# Shaping a minibinder for a bacterial CYTH domain

The binder covers a patch of β-strands on a bacterial CYTH domain-containing protein, along with the target's N-terminal segment, nearby loops and part of a helix. Everything said here about structure and binding comes from computed predictions, not measurements.

Target sequence: MKIIPRYEFRAWGDDLDLAQARLLELGTGLERRQTGEVYIVSRAEETNVKIRAGILDIKRLLDRRNRLERWKPVFKVAFPVESQVLSTSVFPLLDVEAPPPAAGLLSEEEFVAVADRLEGMMAVPVQKARSLVSIGDCRGEAGIVTVDGGRYPTVAVESADPSAVEETIALLGIGGHPNESYPALLRRLRWA

Starting binder, 64 residues: DDEDLIVYVPATDNFFERLKEMFDDDDDDYTISISDIDIDPDSVDGDGSYTVLPLGDNLVIIFR

Structure prediction before any mutation:
Amino acid sequence: MKIIPRYEFRAWGDDLDLAQARLLELGTGLERRQTGEVYIVSRAEETNVKIRAGILDIKRLLDRRNRLERWKPVFKVAFPVESQVLSTSVFPLLDVEAPPPAAGLLSEEEFVAVADRLEGMMAVPVQKARSLVSIGDCRGEAGIVTVDGGRYPTVAVESADPSAVEETIALLGIGGHPNESYPALLRRLRWA
Amino acid sequence: DDEDLIVYVPATDNFFERLKEMFDDDDDDYTISISDIDIDPDSVDGDGSYTVLPLGDNLVIIFR
């Protein structure tokens, strides 16, 4: 088995219509996806926690190379989950001190409710409508993300080769945007 | 420093199918070929690239 983390760049903004059109024109293997996901967000800026399809997934920032970020998976568990697993393996990565949840198995819904009421943590539902392509030596994404009724256009590029990512950033004309992960966006929207 | 990946997989008859589903995510920043995952659910020590620990209704797999 070989895990190869990829360098990622993600732009957000209402000025991405041209970049999205170029991605779809130049990309191949177009797949369209619509998903509902929940991000568990704290002030731990190097930790990315989300729930999708009943799976809690944690990534940590492995490194930065110039403006690019490389994230590594560190934890996966399917709901229902034992409360002790949450208190020993999830809350510490979020830099949150909390008493253990009630003993026993928690459903996704129960965990989301706990996460949303604890101080220093929030549960943020997102709806993603994405078009995914291969472009150059990268995976490319054009999408609209809905958070609390607001709509947030995005373009993202990722590859194991950081030079390929930089070339594609230039090709799409998104190099003037800051690189902003999903958790970074959500912190900005909720805790700015 | 490289951190381990820890995965909790239900210890059921369809263990490999469940494991594959947990890694079938187009938002993931990595790729795992299922043919490269040769995990003996009855082994506690693996082959040095992973460890399998029974825990309740799950197997805990630690990828080194």

Each design applies one or more swaps to the incumbent, the best binder so far, beginning with the starting sequence. Residues belong to the binder unless marked as the target's.

## Design 1

Would p.Asp4Pro leave the modelled binder holding the target any differently from the incumbent? Asp4, in the first strand, only grazes target Val74.

Prediction: No, essentially no differently. The incumbent stays.

Proline grazes the same valine. With so little contact here, there is probably little to gain or lose.

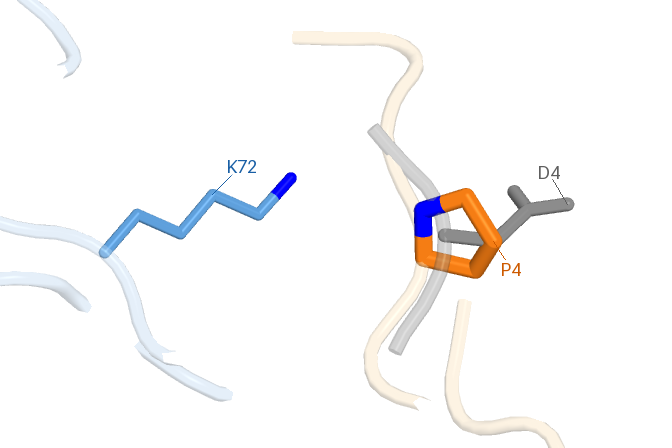
Close-up of p.Asp4Pro with target Lys72, showing the old side chain in gray, the new in orange and the target in blue. The close-ups each come from a single predicted structure, whose polar contacts are dashed; the discussion ignores those that don't recur across predictions.

## Design 2

What impact does p.Asp2Tyr/p.Ile6Met/p.Asp25Trp have on predicted binding strength? Loop residue Asp2 brushes target Lys72. Strand residue Ile6 pairs its backbone with target Val74 and Lys76 and rests on target Phe75. Helical Asp25 forms salt bridges with target Lys50 and Arg52, though it lies near target Asp57.

Prediction: Computed binding strength decreases, and the incumbent stays.

Tyr2 gains packing on target Leu62 and Lys72. Met6 keeps the backbone bonds but leaves target Phe75, while Trp25 trades its salt bridges for packing on target Arg33. Either loss could matter.

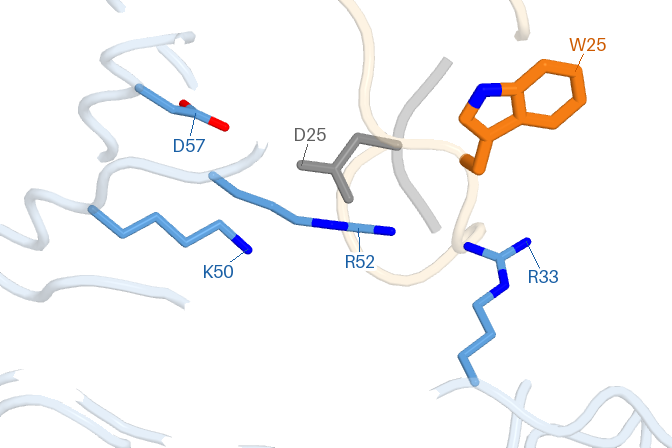
Close-up of p.Asp25Trp with target Arg33, Lys50, Arg52 and Asp57.

## Design 3

If p.Ile6Val were the only difference from the incumbent, would predicted binding remain the same? Ile6 provides strand pairing and packs against target Phe75.

Prediction: Yes, about the same. The swap is not kept.

Valine preserves both roles, and Thr31 picks up a backbone bond to target Ile4. A smaller β-branched side chain, well suited to a strand, appears sufficient in this setting.

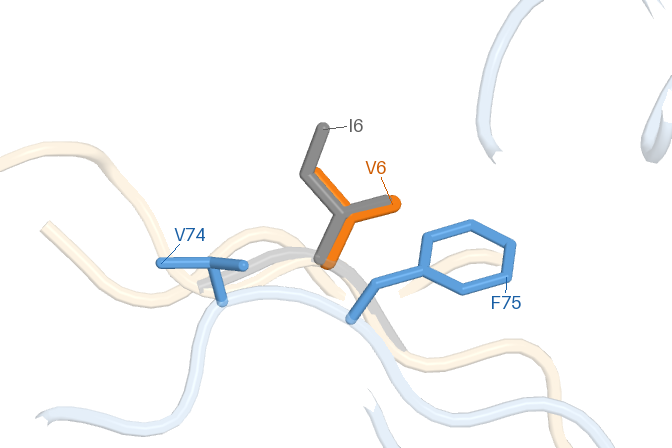
Close-up of p.Ile6Val with target Val74 and Phe75.

## Design 4

Is the p.Asp4Glu/p.Ile6Val/p.Arg18Gln variant predicted to bind better or worse than the incumbent? Asp4 grazes target Val74, Ile6 lies along the target strand at Phe75, and helical Arg18 just reaches target Ala78.

Prediction: Neither; about the same. The incumbent stays.

Glu4 brushes target Lys72 and Val74, Val6 retains isoleucine's contacts, and Gln18 has no lasting partner. Only marginal contacts change, which may explain the tie.

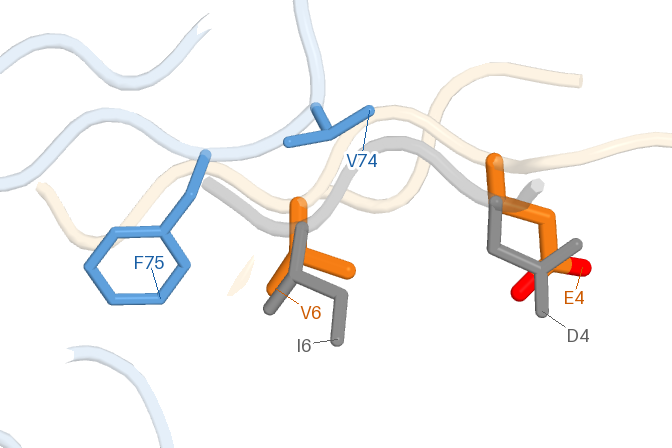
Close-up of p.Ile6Val and p.Asp4Glu with target Val74 and Phe75.

## Design 5

Assuming p.Tyr8Lys were built, would it be expected to beat the incumbent? Tyr8, in the first strand, packs on target Phe75, Val77 and Val85 and pairs its backbone with target Lys76.

Prediction: Probably not; it would fall short. The incumbent stays.

Lysine adds a backbone bond to target Ala78, a hydrogen bond to the backbone of target Pro80 and a salt bridge with target Glu82. Of the three hydrophobic partners, however, it keeps only Val77. The new polar contacts apparently cannot compensate for putting a charged side chain on this greasy patch.

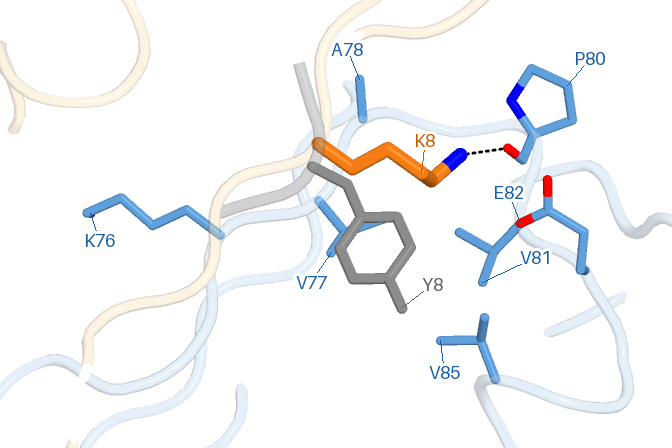
Close-up of p.Tyr8Lys with target residues including Val77, Pro80, Glu82 and Val85.

## Design 6

Would replacing the incumbent with p.Glu3Ile/p.Tyr8Val/p.Thr31Glu improve predicted binding? Loop residue Glu3 forms a salt bridge with target Arg60, bonds through backbone to target Lys72 and packs on target Val74. Tyr8 covers the hydrophobic patch. Loop residue Thr31 skims target Lys2, Ile3 and Arg6.

Prediction: Yes, an improvement. All three swaps enter the new incumbent.

Val8 packs on target Val77 and Val85 and pairs with both Lys76 and Ala78 of the target. Glu31 pairs its backbone with target Lys2 and packs on target Ile4, while Ile3 merely brushes target Lys72. Extra backbone pairing with hydrophobic packing retained is a plausible explanation, but no swap can be credited alone.

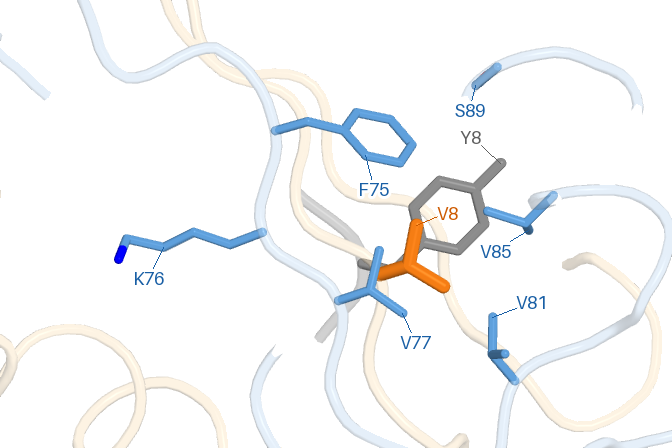
Close-up of p.Tyr8Val with target residues including Phe75, Lys76, Val77 and Val85.

## Design 7

Would p.Asp26Ser/p.Asp29Pro/p.Asn58Ser change how strongly the binder is predicted to hold the target? In the acidic loop, Asp26 forms a salt bridge with target Arg33. Asp29 bridges to target Arg6 and Arg139 and pairs with target Ile4, but sits near target Glu158. Strand residue Asn58 bonds to the backbone of target Pro80 and Glu82.

Prediction: No, essentially no change. The incumbent stays.

Ser26 hydrogen-bonds to target Arg33 and Arg139. Pro29, lacking a backbone NH, loses the pairing and packs on target Arg6, and Ser58 scarcely reaches target Glu82. Relief of charge repulsion and a new salt bridge from Asp27 to target Arg139 may offset the losses.

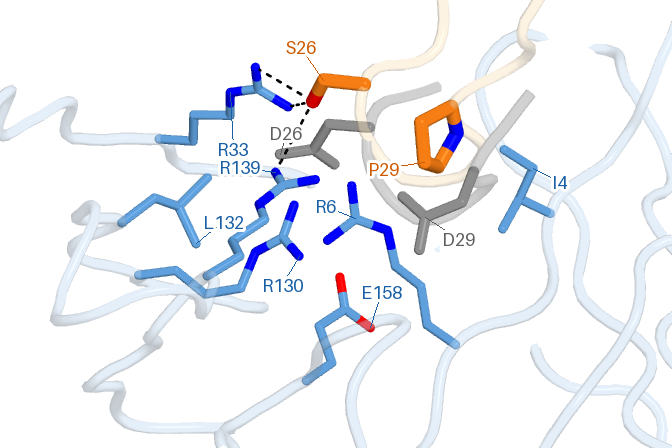
Close-up of p.Asp29Pro and p.Asp26Ser with target residues including Ile4, Arg6, Arg33, Arg139 and Glu158.

## Design 8

How does p.Val8Ile/p.Asp24Ser affect computed binding strength? Val8 pairs with the target strand and packs on target Val77 and Val85. Helical Asp24 lightly touches target Arg33 and Arg52.

Prediction: Modelled binding strength is essentially unaffected. Neither swap is kept.

Ile8 preserves the pairing and also reaches target Phe75, while Ser24 hydrogen-bonds to target Arg52. These additions bring no clear gain, but the patch seems to accept either β-branched residue.

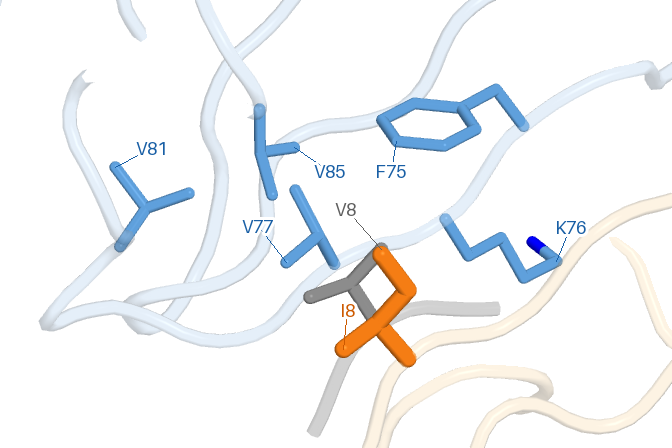
Close-up of p.Val8Ile with target Phe75, Lys76, Val77, Val81 and Val85.

## Design 9

With p.Asp29Leu as the only difference from the incumbent, would predicted binding stay the same? Asp29 pairs with target Ile4 and forms salt bridges with target Arg6 and Arg139, close to the negative charge of target Glu158.

Prediction: No, it would increase. This becomes the incumbent.

Leucine keeps the backbone bond and packs on target Ile4. That packing, together with removal of the repulsion, probably outweighs the lost salt bridges. Proline also removed the charge, but had neither contact with that isoleucine.

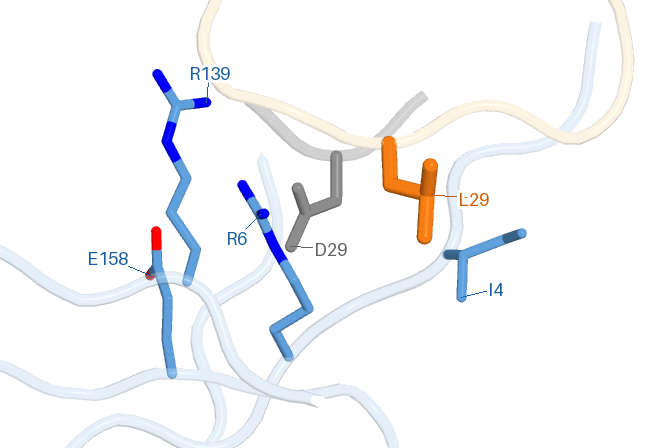
Close-up of p.Asp29Leu with target Ile4, Arg6, Arg139 and Glu158.

## Design 10

Is the p.Asp25Gln/p.Asp57Asn variant predicted to bind better or worse than the incumbent? Asp25 has a salt bridge and a backbone hydrogen bond with target Arg52. The binder's Asp57, in a loop, packs on target Leu105 and bonds through backbone to target Glu82, placing like charges together.

Prediction: Better. Both swaps carry forward into the new incumbent.

Gln25 gives up the salt bridge but keeps the hydrogen bond. Asn57 retains its contacts and adds a hydrogen bond to target Glu82. Turning repulsion into a hydrogen bond is the likelier source of the gain, although the swaps are not tested separately.

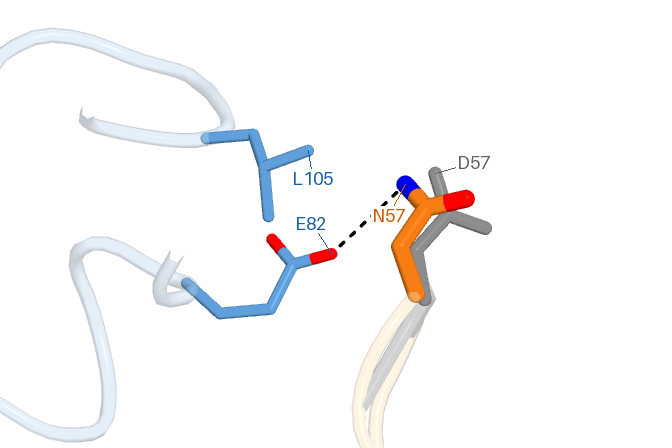
Close-up of p.Asp57Asn with target Glu82 and Leu105.

## Design 11

If built, would p.Val8Leu/p.Asp27Leu/p.Leu29Val be expected to beat the incumbent? Val8 now packs on target Phe75, Val77 and Val85. Loop residue Asp27 forms salt bridges with target Arg33 and Arg139 and a backbone hydrogen bond with target Arg6. Leu29 pairs with and packs on target Ile4.

Prediction: Probably not; it would fall far short. The incumbent stays.

Leu8 keeps valine's contacts, but Leu27 loses its polar bonds and Val29 leaves target Ile4 for target Lys59 and Pro73. Asp28 also loses its salt bridge to target Lys76. The damage probably comes from displacing this loop.

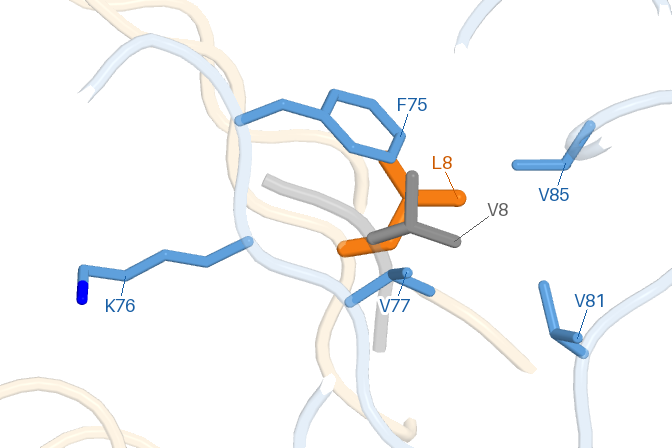
Close-up of p.Val8Leu with target Phe75, Lys76, Val77, Val81 and Val85.

## Design 12

Would p.Asp27Asn/p.Ile34Phe be a predicted improvement on the incumbent? Asp27 engages target Arg6, Arg33 and Arg139, and loop residue Ile34 rests on target Met1.

Prediction: No, a setback. The incumbent stays.

Phe34 still packs on target Met1, but Asn27 only grazes target Arg139, and Leu29 loses its packing on target Ile4. Asparagine resembles aspartate in shape, so the result suggests that charge matters at position 27, though Phe34 may contribute.

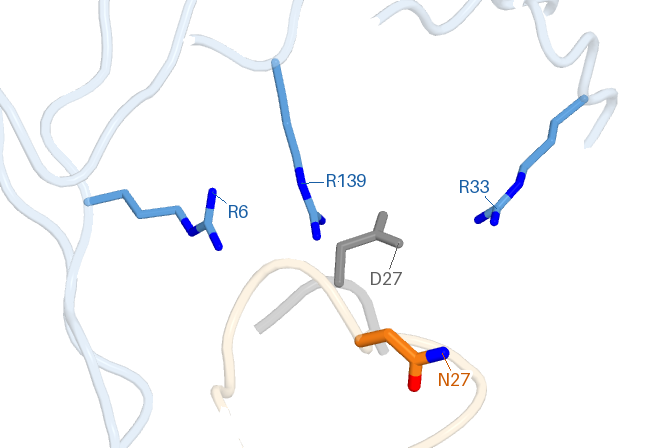
Close-up of p.Asp27Asn with target Arg6, Arg33 and Arg139.

## Design 13

Would p.Val8Tyr/p.Glu31Asp/p.Ile32Val be expected to bind any differently from the incumbent? Val8 sits on the hydrophobic patch and pairs with target Lys76 and Ala78. Glu31 pairs with target Lys2 and packs on it and target Ile4. Loop residue Ile32 skims target Met1 and Lys2.

Prediction: Yes, more weakly. The incumbent stays.

Tyr8 covers the patch but lacks the bond to target Ala78, as in the starting binder. Asp31 keeps its pairing but leaves target Ile4, and both it and Val32 pack on target Met1. Undoing two contacts gained in design 6 may explain the decline.

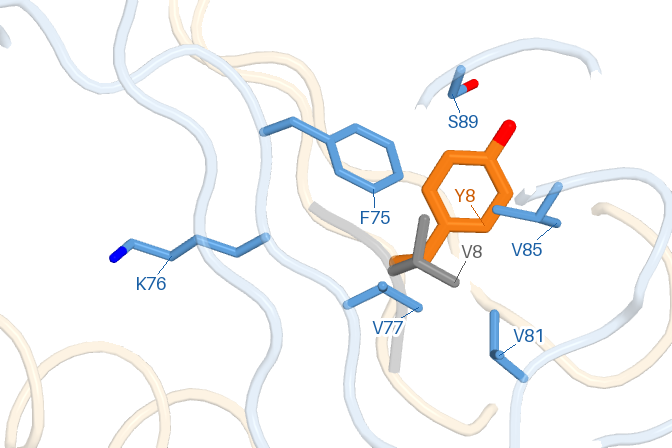
Close-up of p.Val8Tyr with target residues including Phe75, Lys76, Val77 and Val85.

## Design 14

What does p.Ile3Val/p.Phe23Tyr/p.Leu29Val do to predicted binding strength? The binder's Ile3 brushes target Lys72, helical Phe23 packs on target Met1 and Lys76, and Leu29 holds target Ile4.

Prediction: Computed binding strength decreases. The incumbent stays.

Neither Val3 nor Tyr23 keeps a stable contact. This time Val29 stays on target Ile4 and also packs on target Arg6. Losing the Phe23 packing is the most visible cost, perhaps because a hydroxyl fits poorly there, but the swap is not isolated.

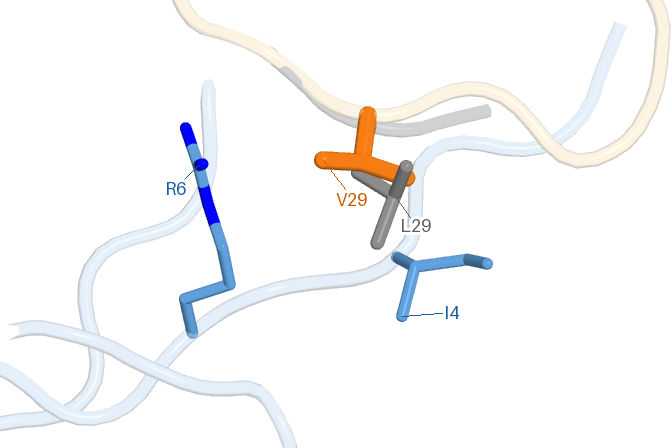
Close-up of p.Leu29Val with target Ile4 and Arg6.

## Design 15

If p.Asp4Ile/p.Asp26Gly/p.Leu29Phe were the only change, would modelled binding remain the same? In this incumbent, Asp4 packs on target Lys2 and Ile3, hydrogen-bonds to the latter's backbone and forms a salt bridge with target Lys72. Asp26 now bridges to target Lys76, and Leu29 packs on target Ile4.

Prediction: No, it would decrease. The incumbent stays.

The binder's Ile4 keeps only the packing on target Ile3, and Gly26 just grazes target Arg52. Phe29 retains its backbone bond but packs on target Arg6 instead. Lost salt bridges, shifted packing and a more flexible loop could all contribute.

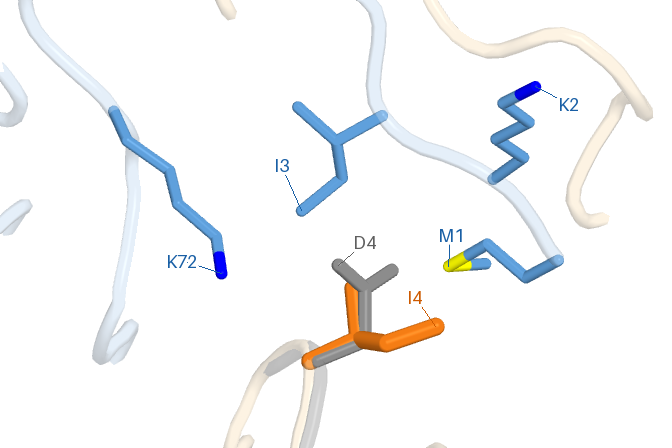
Close-up of p.Asp4Ile with target Met1, Lys2, Ile3 and Lys72.

## Design 16

Is the p.Ile6Val/p.Arg18Gln variant predicted to bind better or worse than the incumbent? Ile6 pairs with the target strand and packs on target Phe75, while Arg18 brushes target Ala78 and Phe79.

Prediction: Worse. The incumbent stays.

Val6 keeps isoleucine's contacts, and Gln18 has no stable partner. Elsewhere, Leu5 loses its packing on target Lys76 and Met22 on target Val77, while other contacts form. The contacts offer no clear explanation. Both swaps are tolerated in design 4, so their effect may depend on the surrounding sequence.

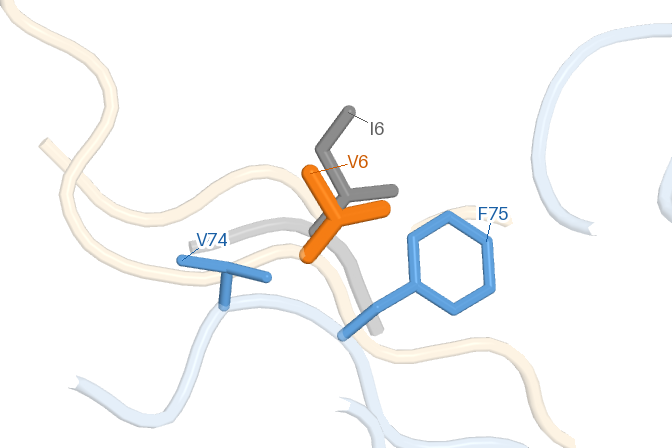
Close-up of p.Ile6Val with target Val74 and Phe75.

## The resulting binder

Design 10 is the overall best, with a confidently modelled interface and far stronger predicted binding than the start. It carries p.Glu3Ile/p.Tyr8Val/p.Asp25Gln/p.Asp29Leu/p.Thr31Glu/p.Asp57Asn.

Final sequence: DDIDLIVVVPATDNFFERLKEMFDQDDDLYEISISDIDIDPDSVDGDGSYTVLPLGNNLVIIFR

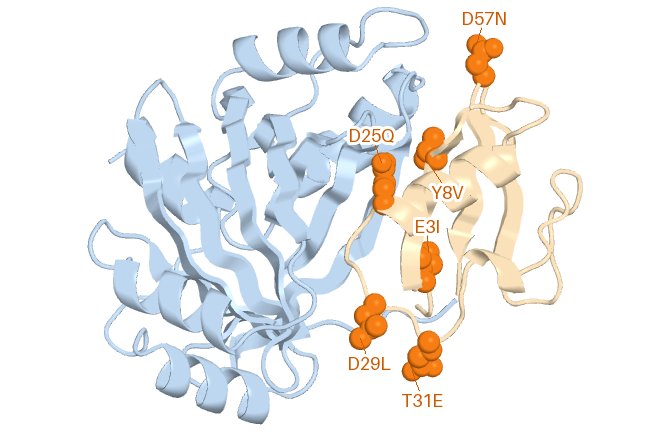
The final complex, with the target in pale blue, the binder in pale orange and the side chains that differ from the start as orange spheres.

## What this target wants

The predictions favor a binder strand paired with target Val74, Lys76 and Ala78, with hydrophobic side chains at positions 5, 6 and 8. Isoleucine is the safer choice at 6. Valine or isoleucine suits position 8, lysine does not, and tyrosine appears less suitable. Met22 and Phe23 add packing from the helix.

They also favor a second grip on the target's N-terminal segment, where Leu29 and Glu31 combine backbone pairing with packing on target Ile4. Leucine at 29 is the only gain traced to a single swap.

Charge is best placed selectively. The models favor keeping Asp27 by target Arg33 and Arg139, and probably Asp4 and Asp26 by the target's lysines, while avoiding acidic side chains near target Glu158 and Glu82. Neutral asparagine at 57 suits the latter. Most of these preferences come from combined swaps, so they remain inferences.